Q: A lone histidine sits among the acidic and hydrophobic residues of this site on a bacterial BrnT family toxin. The binder is a nanobody, numbered sequentially rather than by an antibody scheme.

Target: MDMDFEWDDAKAASNLRKHGVTFEDAAHVFLDGGRVDMVDDRENYGEVRWLTLGWAGPVLLVVAYTLRGADADIIRIISARKANASERAYYRENEA

Starting nanobody: QVQLVESGGGLVQAGGSLRLSCAASGFTSSIFMEGWYRQAPGKQRELVAAISNNGRKFYADFVEGRFTISRGNAKNTVYLQMNSLSVEDTAVYYCATAVRVGSGRIRLYWGQGTQVTVSS

The two are predicted to dock like this:
């Protein structure tokens, strides 16, 4: 099953400078079958936003995203960063 | 169009070895990361091993040194050498890769899978 991703290039460049994470690498989180998805309802964004915690190769990431396209089949990446210690522990607890 | 084809699966006795291959067909300009994933019946798909464009390798903890990911001489082939196989390794193995398809756009491709069955 193929997955389509998009992002704003200026946001991707800013995210790389700030967090050291490319959105290309962040997309691999979505192949992690053990990832933990949650609705991001901290603010009214005007659209549904999600957070996911999952592995992209050797790095555990927190990725903010939304769904786009007529069938909600395009993943728009908003931000990505490395998980902190408590988030890593949370991932292990939800895996086991 | 880009297609991924896995091969090398089959039936093998515990303690045995298999070498999986993943060949990409079609014309692609950028491949970022290639990986092997597996899914056993009733379980979620899980990462087995990955290799980045710069050759960095990652293995899931359960691999415990038994598997090796590598690229072939041609850039469009990736291998998974699996040694010391056990019944717990029985699964369908998939390869996946990311390809740039436009400015700020990528597509992840996922193969059809190859069955690995380890008998005791």
């Amino acid at each position: 099953m193929d997955m389509d991703f998009e992002w704003d290039d200026a946001k991707a460049a800013s995210n790389l400078r700030k967090h050291g994470v490319t959105f290309e690498d962040a997309a691999h989180v979505f192949l992690d079958g053990g990832r933990v998805d949650m609705v991001d309802d901290r603010e009214n964004y005007g659209e549904v936003r999600w957070l996911t915690l999952g592995w992209a190769g050797p790095v555990l990431l927190v990725v903010a995203y939304t769904l786009r396209g007529a069938d909600a089949d395009i993943i728009r990446i908003i931000s990505a960063r490395k998980a902190n210690a408590s988030e890593r522990a949370y991932y292990r607890e939800n895996e086991a | 169009q880009v297609q991924l084809v896995e091969s090398g699966g089959g039936l093998v006795q515990a303690g045995g070895s298999l070498r999986l291959s993943c060949a990409a067909s079609g014309f692609t300009s950028s491949i970022f990361m290639e990986g092997w994933y597996r899914q056993a019946p009733g379980k979620q798909r899980e990462l087995v091993a990955a290799i980045s464009n710069n050759g960095r390798k990652f293995y899931a903890d359960f691999v415990e040194g038994r598997f090796t990911i590598s690229r072939g001489n041609a850039k469009n082939t990736v291998y998974l050498q699996m040694n010391s196989l056990s019944v717990e390794d029985t699964a369908v193995y998939y390869c996946a890769t990311a390809v740039r398809v436009g400015s700020g756009r990528i597509r992840l491709y996922w193969g059809q899978g190859t069955q690995v069955t380890v008998s005791s």

How is each step judged?

A: Against the running best, which is replaced only when a step improves on it. All structures and binding outcomes here are computed predictions, not measurements.

Q: How do F32Y, I106L and L108A affect the bound state?

A: They are predicted to stabilise it, and are kept. In CDR1, Y32 adds a hydrogen bond to target D25 and contact with target H28, so its hydroxyl may help. In CDR3, L106 still lies against target F5, W7 and E24, while A108 gives up leucine's packing but keeps its backbone bond to target M3.

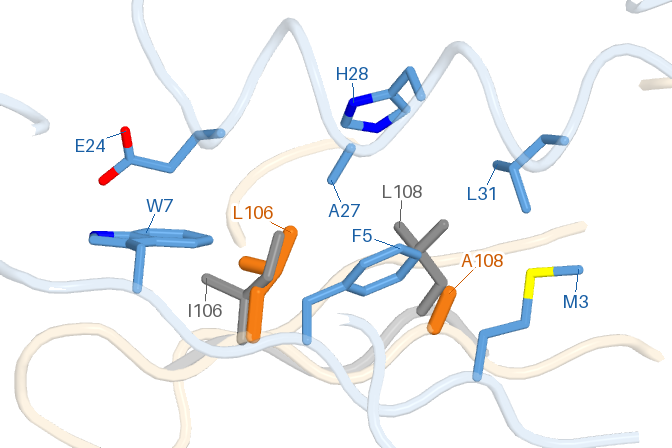
I106L and L108A, old side chains gray and new orange, with target M3, F5, W7 and L31 in blue. Dashes in these pictures mark polar contacts in a single prediction; the text counts only contacts that most of the models share.

Q: True or false: A98L with S103P strengthens binding.

A: True, as modelled, and both carry forward. In CDR3, L98 rests on target H28 and L31, where alanine only grazed the histidine. That burial plausibly outweighs losing serine's hydrogen bond to target D9.

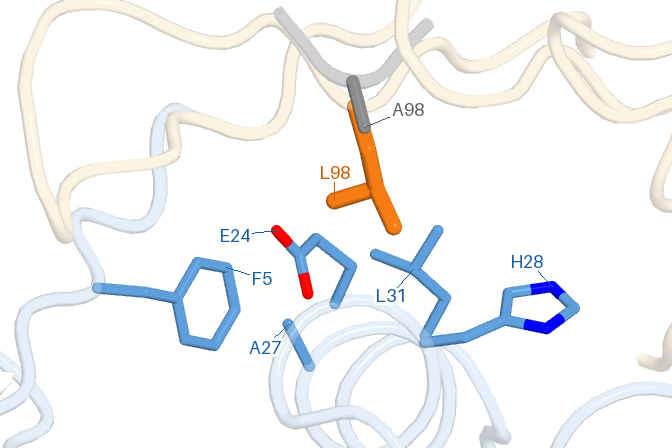
A98L beside target A27, H28 and L31.

Q: Any benefit from L98F, R105F and A108E?

A: None; they are a large predicted liability. No reliable complex emerges to explain why. Previously, L98 met target H28 and L31, R105 met target E6, and A108 bonded to target M3.

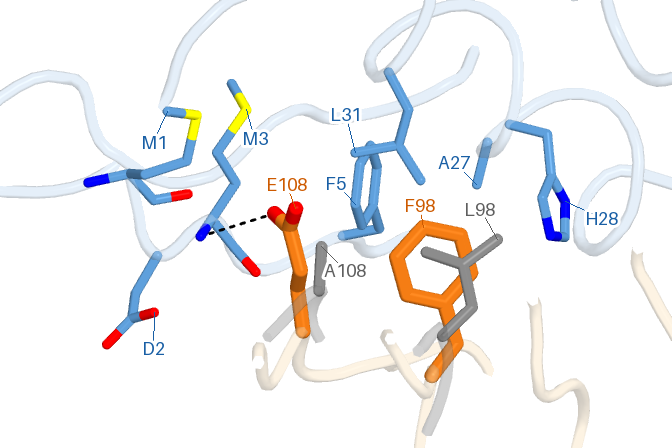
L98F and A108E near target M3, H28 and L31.

Q: What do Y32N, F58Y and Y109H do to the complex?

A: They destabilise it in the prediction. The shorter N32 loses the hydrogen bond to target D25 and hardly reaches target E24, a plausible cost. In CDR2, Y58 keeps target P58 but loses H28 and G57. Position 109 stays peripheral.

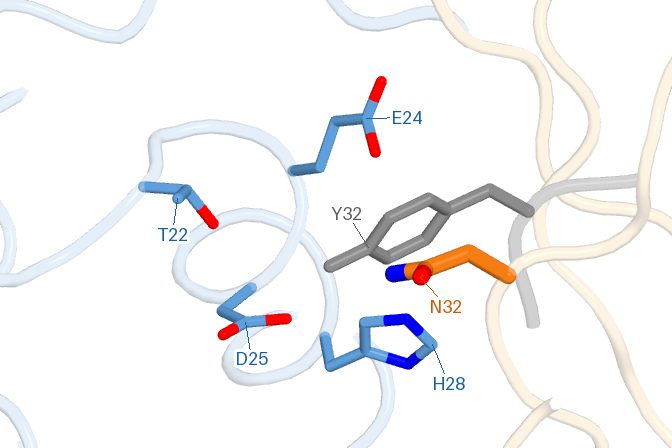
Y32N facing target E24, D25 and H28.

Q: Is it true that A96Q, P103N and G104W strengthen binding?

A: No, predicted binding is far weaker, with no dependable placement. A96 and P103 hardly touched the target, whereas G104 bonded to target W7's backbone. Tryptophan may disturb that pairing.

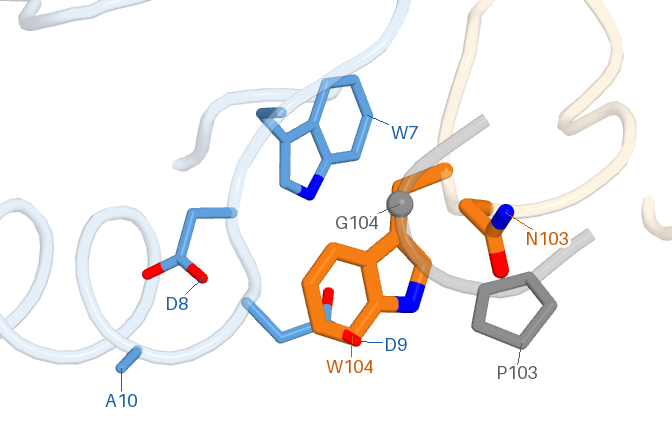
G104W and P103N laid onto the earlier pose, near target W7 and D9.

Q: Any gain from Y32F, P103S and L106V?

A: No predicted gain or harm, so the running best stands. S103 regains its hydrogen bond to target D9, F32 loses the one to target D25, and the shorter V106 leaves target E24. These may cancel.

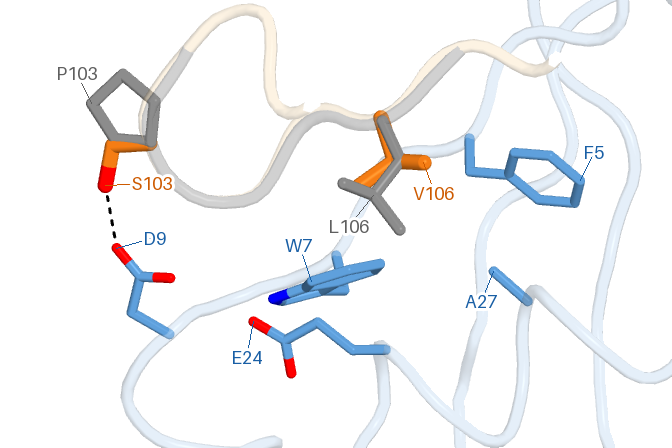
L106V and P103S with target F5, W7, D9 and E24.

Q: How does the bound state respond to R56Q, L98W and R105H?

A: It is predicted to be greatly destabilised, and its geometry is uncertain. R56 had no lasting contact. Tryptophan may be too bulky for leucine's place by target H28 and L31, though replacing R105 beside target E6 could also matter.

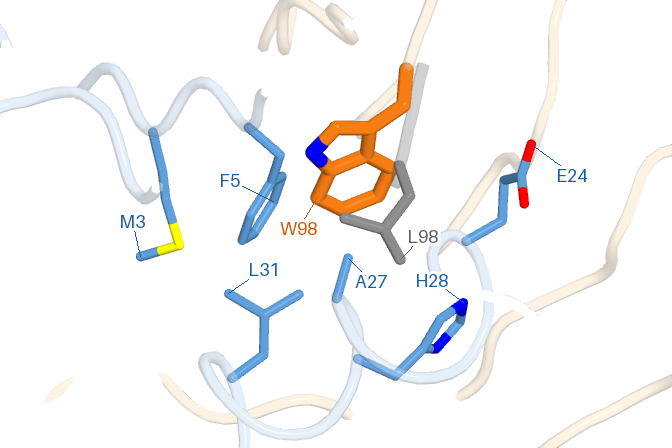
L98W near target F5, H28 and L31.

Q: True or false: M33S with S52D improves binding.

A: True in the prediction, giving a new running best. In CDR1, S33 hydrogen-bonds to target H28 where methionine merely leaned on it, which may suit the histidine's polar ring. Position 52 in CDR2 makes no persistent contact either way.

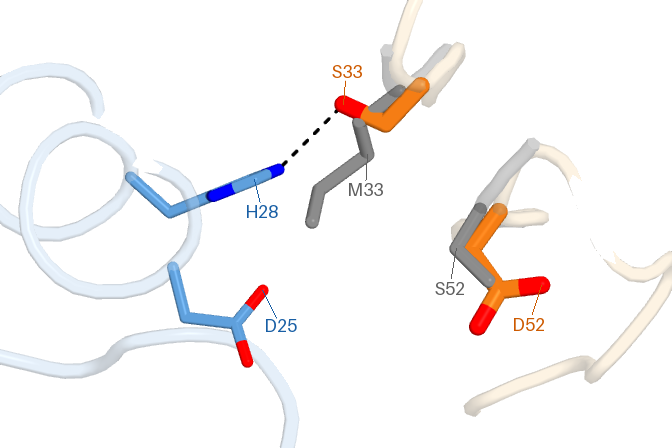
M33S and S52D with target D25 and H28.

Q: Do L98S, G104F and R107Y bring any benefit?

A: No, a heavy predicted penalty. S98 hydrogen-bonds to target H28 but leaves target A27 and L31. F104 presses against target W7 and D9, and Y107 trades the salt bridge to target D4 for broader packing. Losing that charge pair, or glycine's flexibility, may be responsible.

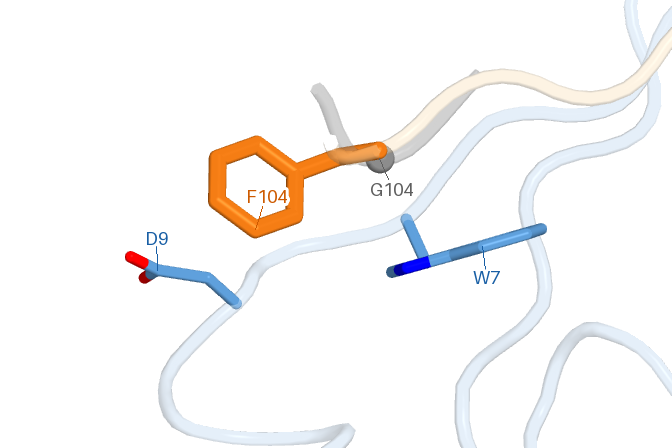
G104F beside target W7 and D9.

Q: What is the impact of L98T, R107K and A108H?

A: The modelled complex is destabilised. T98 hydrogen-bonds to target H28, and H108 fills space by target F5, A27 and L31. However, K107 loses the salt bridge to target D4 despite keeping its charge, so arginine's reach may matter.

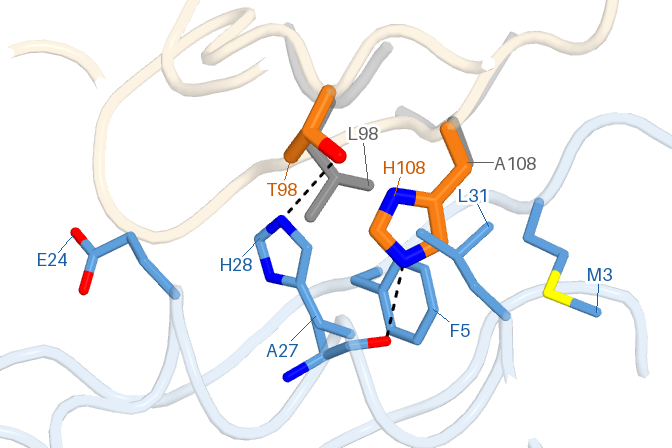
A108H and L98T among target F5, A27, H28 and L31.

Q: True or false: G104A, R105M and R107Y tighten binding.

A: False; predicted binding is far weaker. A104 keeps the backbone bond to target W7 and M105 still touches target E6, but Y107 cannot form the salt bridge with target D4. Removing both arginines probably suits this acidic strand poorly.

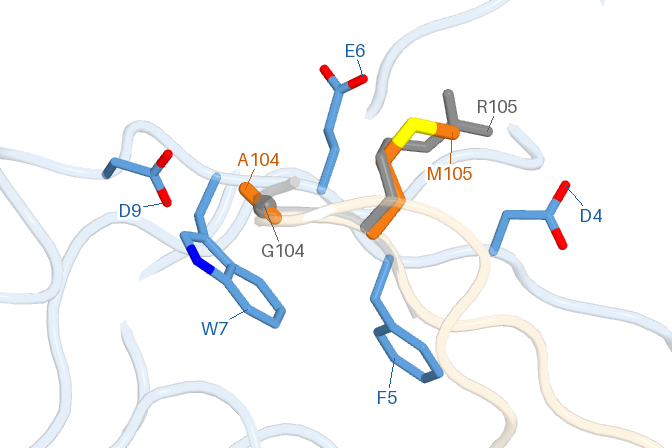
G104A and R105M along target D4, E6 and W7.

Q: Any advantage in S33Y, R105F and Y109N?

A: None; the predicted loss is large. Y33 touches target H28 and L31 but forfeits serine's hydrogen bond, and N109 withdraws from target D2. F105 sets an uncharged ring against target D4 and E6, a likely mismatch.

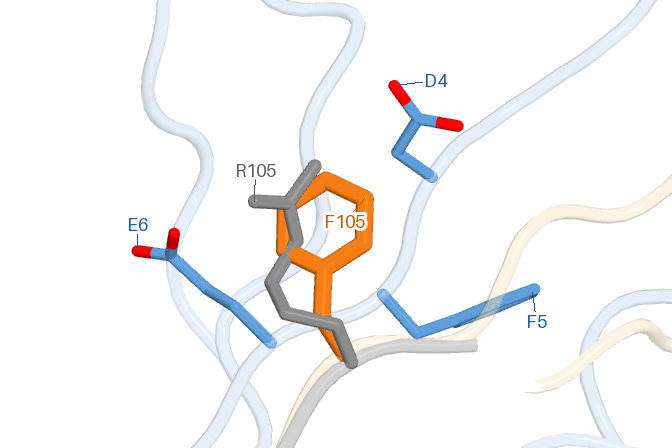
R105F beside target D4 and E6.

Q: How would you characterise S33R with G104V?

A: As destabilising, by prediction. R33 gains a salt bridge to target D25 but loses the hydrogen bond to target H28. V104 adds packing against target W7 and D9, though its branched side chain may strain the loop.

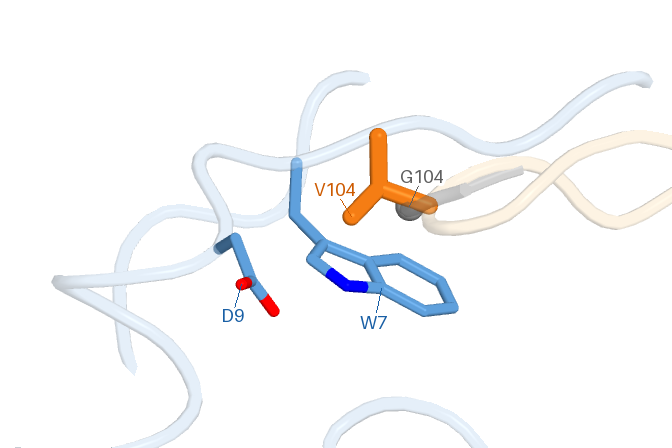
G104V next to target W7 and D9.

Q: Do R100N, R107W and A108W strengthen binding?

A: No, it is predicted to weaken greatly, with no trustworthy arrangement. The changes remove the CDR3 arginines that paired with target E24 and D4, and add bulk beside target M3. Their effects cannot be separated.

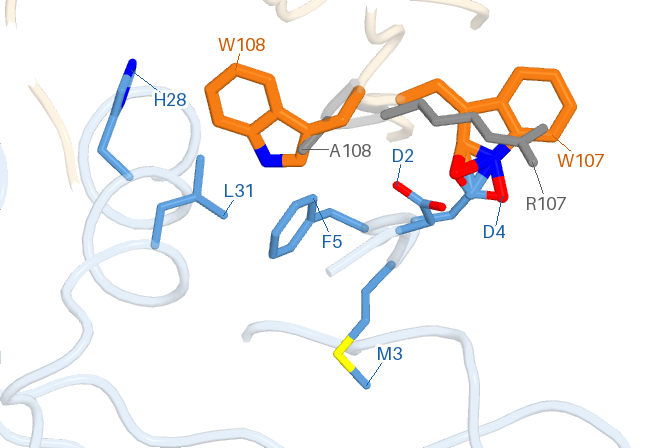
A108W and R107W near target M3, D4 and F5.

Q: Any benefit from F58L and R105N?

A: None; they are a predicted liability. L58 adds target G57 to its contact with P58, N105 bonds to target F5's backbone, and binder R56 pairs with target D25. These gains don't explain the result; the lost positive charge might.

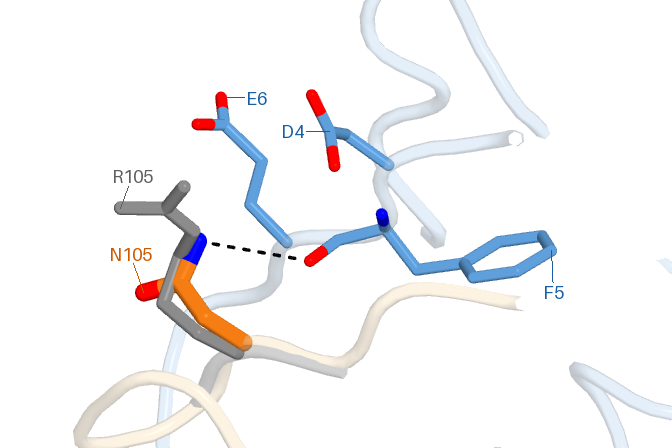
R105N with target D4, F5 and E6.

Q: How does F58L with L106F affect the complex?

A: It is strongly destabilised in the model. L58 again meets target G57 and P58. F106 keeps leucine's partners, target F5, W7 and E24, but binder R100 loses packing against that glutamate. The larger ring may crowd this spot.

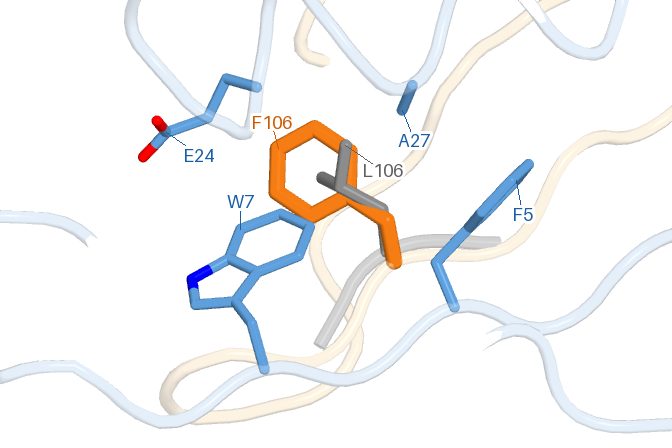
L106F among target F5, W7 and E24.

Q: True or false: F58Y, P103E and Y109H improve binding.

A: False; predicted binding is essentially unchanged, and none is kept. Y58 adds contact with target G57 and H109 hydrogen-bonds to target D2, perhaps offsetting repulsion between E103 and target D9.

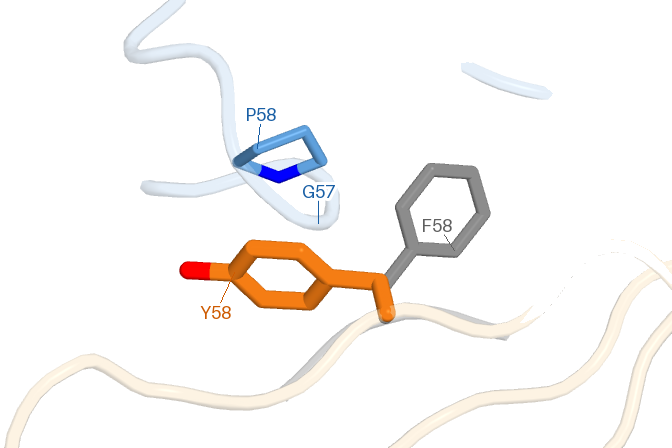
F58Y beside target G57 and P58.

Q: Is anything gained from E34D, L98S and R100I?

A: Yes, a predicted benefit, and all are kept. S98 exchanges contact with target A27 and L31 for a hydrogen bond to target H28. I100 abandons the salt bridge to target E24, and binder position 34 still has no steady contact. No single change earns the credit, but the earlier setback involving L98S now points more towards G104F or R107Y.

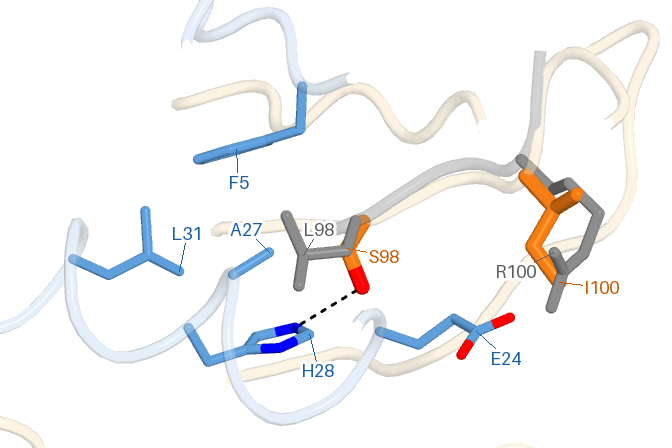
L98S and R100I near target E24, H28 and L31.

Q: What do Y32K, G104F and L106W do to the bound state?

A: They are predicted to destabilise it severely, leaving no credible pose. Y32 had bonded to target D25, while G104 and L106 paired with the backbone of target W7 and F5. Large rings may disrupt that pairing.

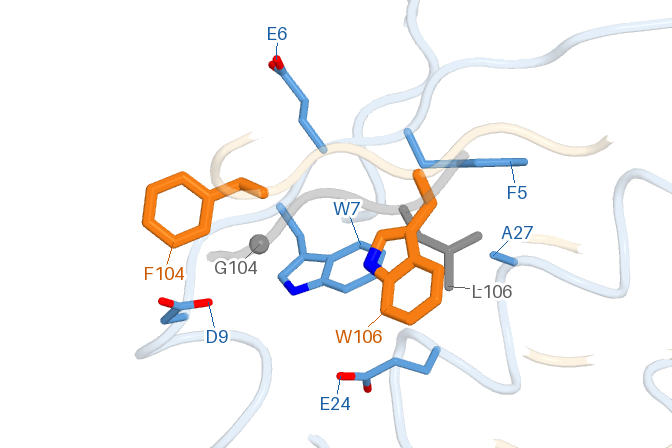
L106W and G104F by target F5, W7 and D9.

Q: Which design is best overall?

A: The one from the E34D, L98S and R100I step, predicted to bind far better than the start. It also carries F32Y, M33S, S52D, S103P, I106L and L108A.

Its sequence: QVQLVESGGGLVQAGGSLRLSCAASGFTSSIYSDGWYRQAPGKQRELVAAIDNNGRKFYADFVEGRFTISRGNAKNTVYLQMNSLSVEDTAVYYCATSVIVGPGRLRAYWGQGTQVTVSS

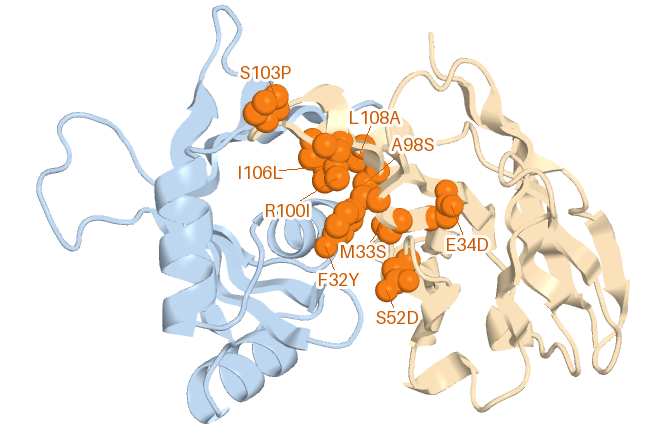
The final complex, target pale blue and binder pale orange, with side chains that differ from the start as orange spheres.

Q: What does this target want from a binder?

A: The predictions favour a CDR3 that runs along the target's first strand, with binder G104, L106 and A108 making backbone bonds to target W7, F5 and M3. They prefer glycine at 104, a medium aliphatic side chain at 106, a small one at 108, and arginines at 105 and 107 beside target D4 and E6.

At the helix they favour hydroxyls: binder Y32 for target D25, and binder S33 and S98 for target H28, though leucine also serves at 98. Binder Y37, R45, F58 and W110 extend the interface to target L31, G33, P58 and M1 respectively, while the salt bridge to target E24 appears dispensable.

They disfavour aromatic rings at binder 98 or 106, replacing G104, and removing the strand's arginines. Because the changes always come in groups, each of these preferences remains an inference.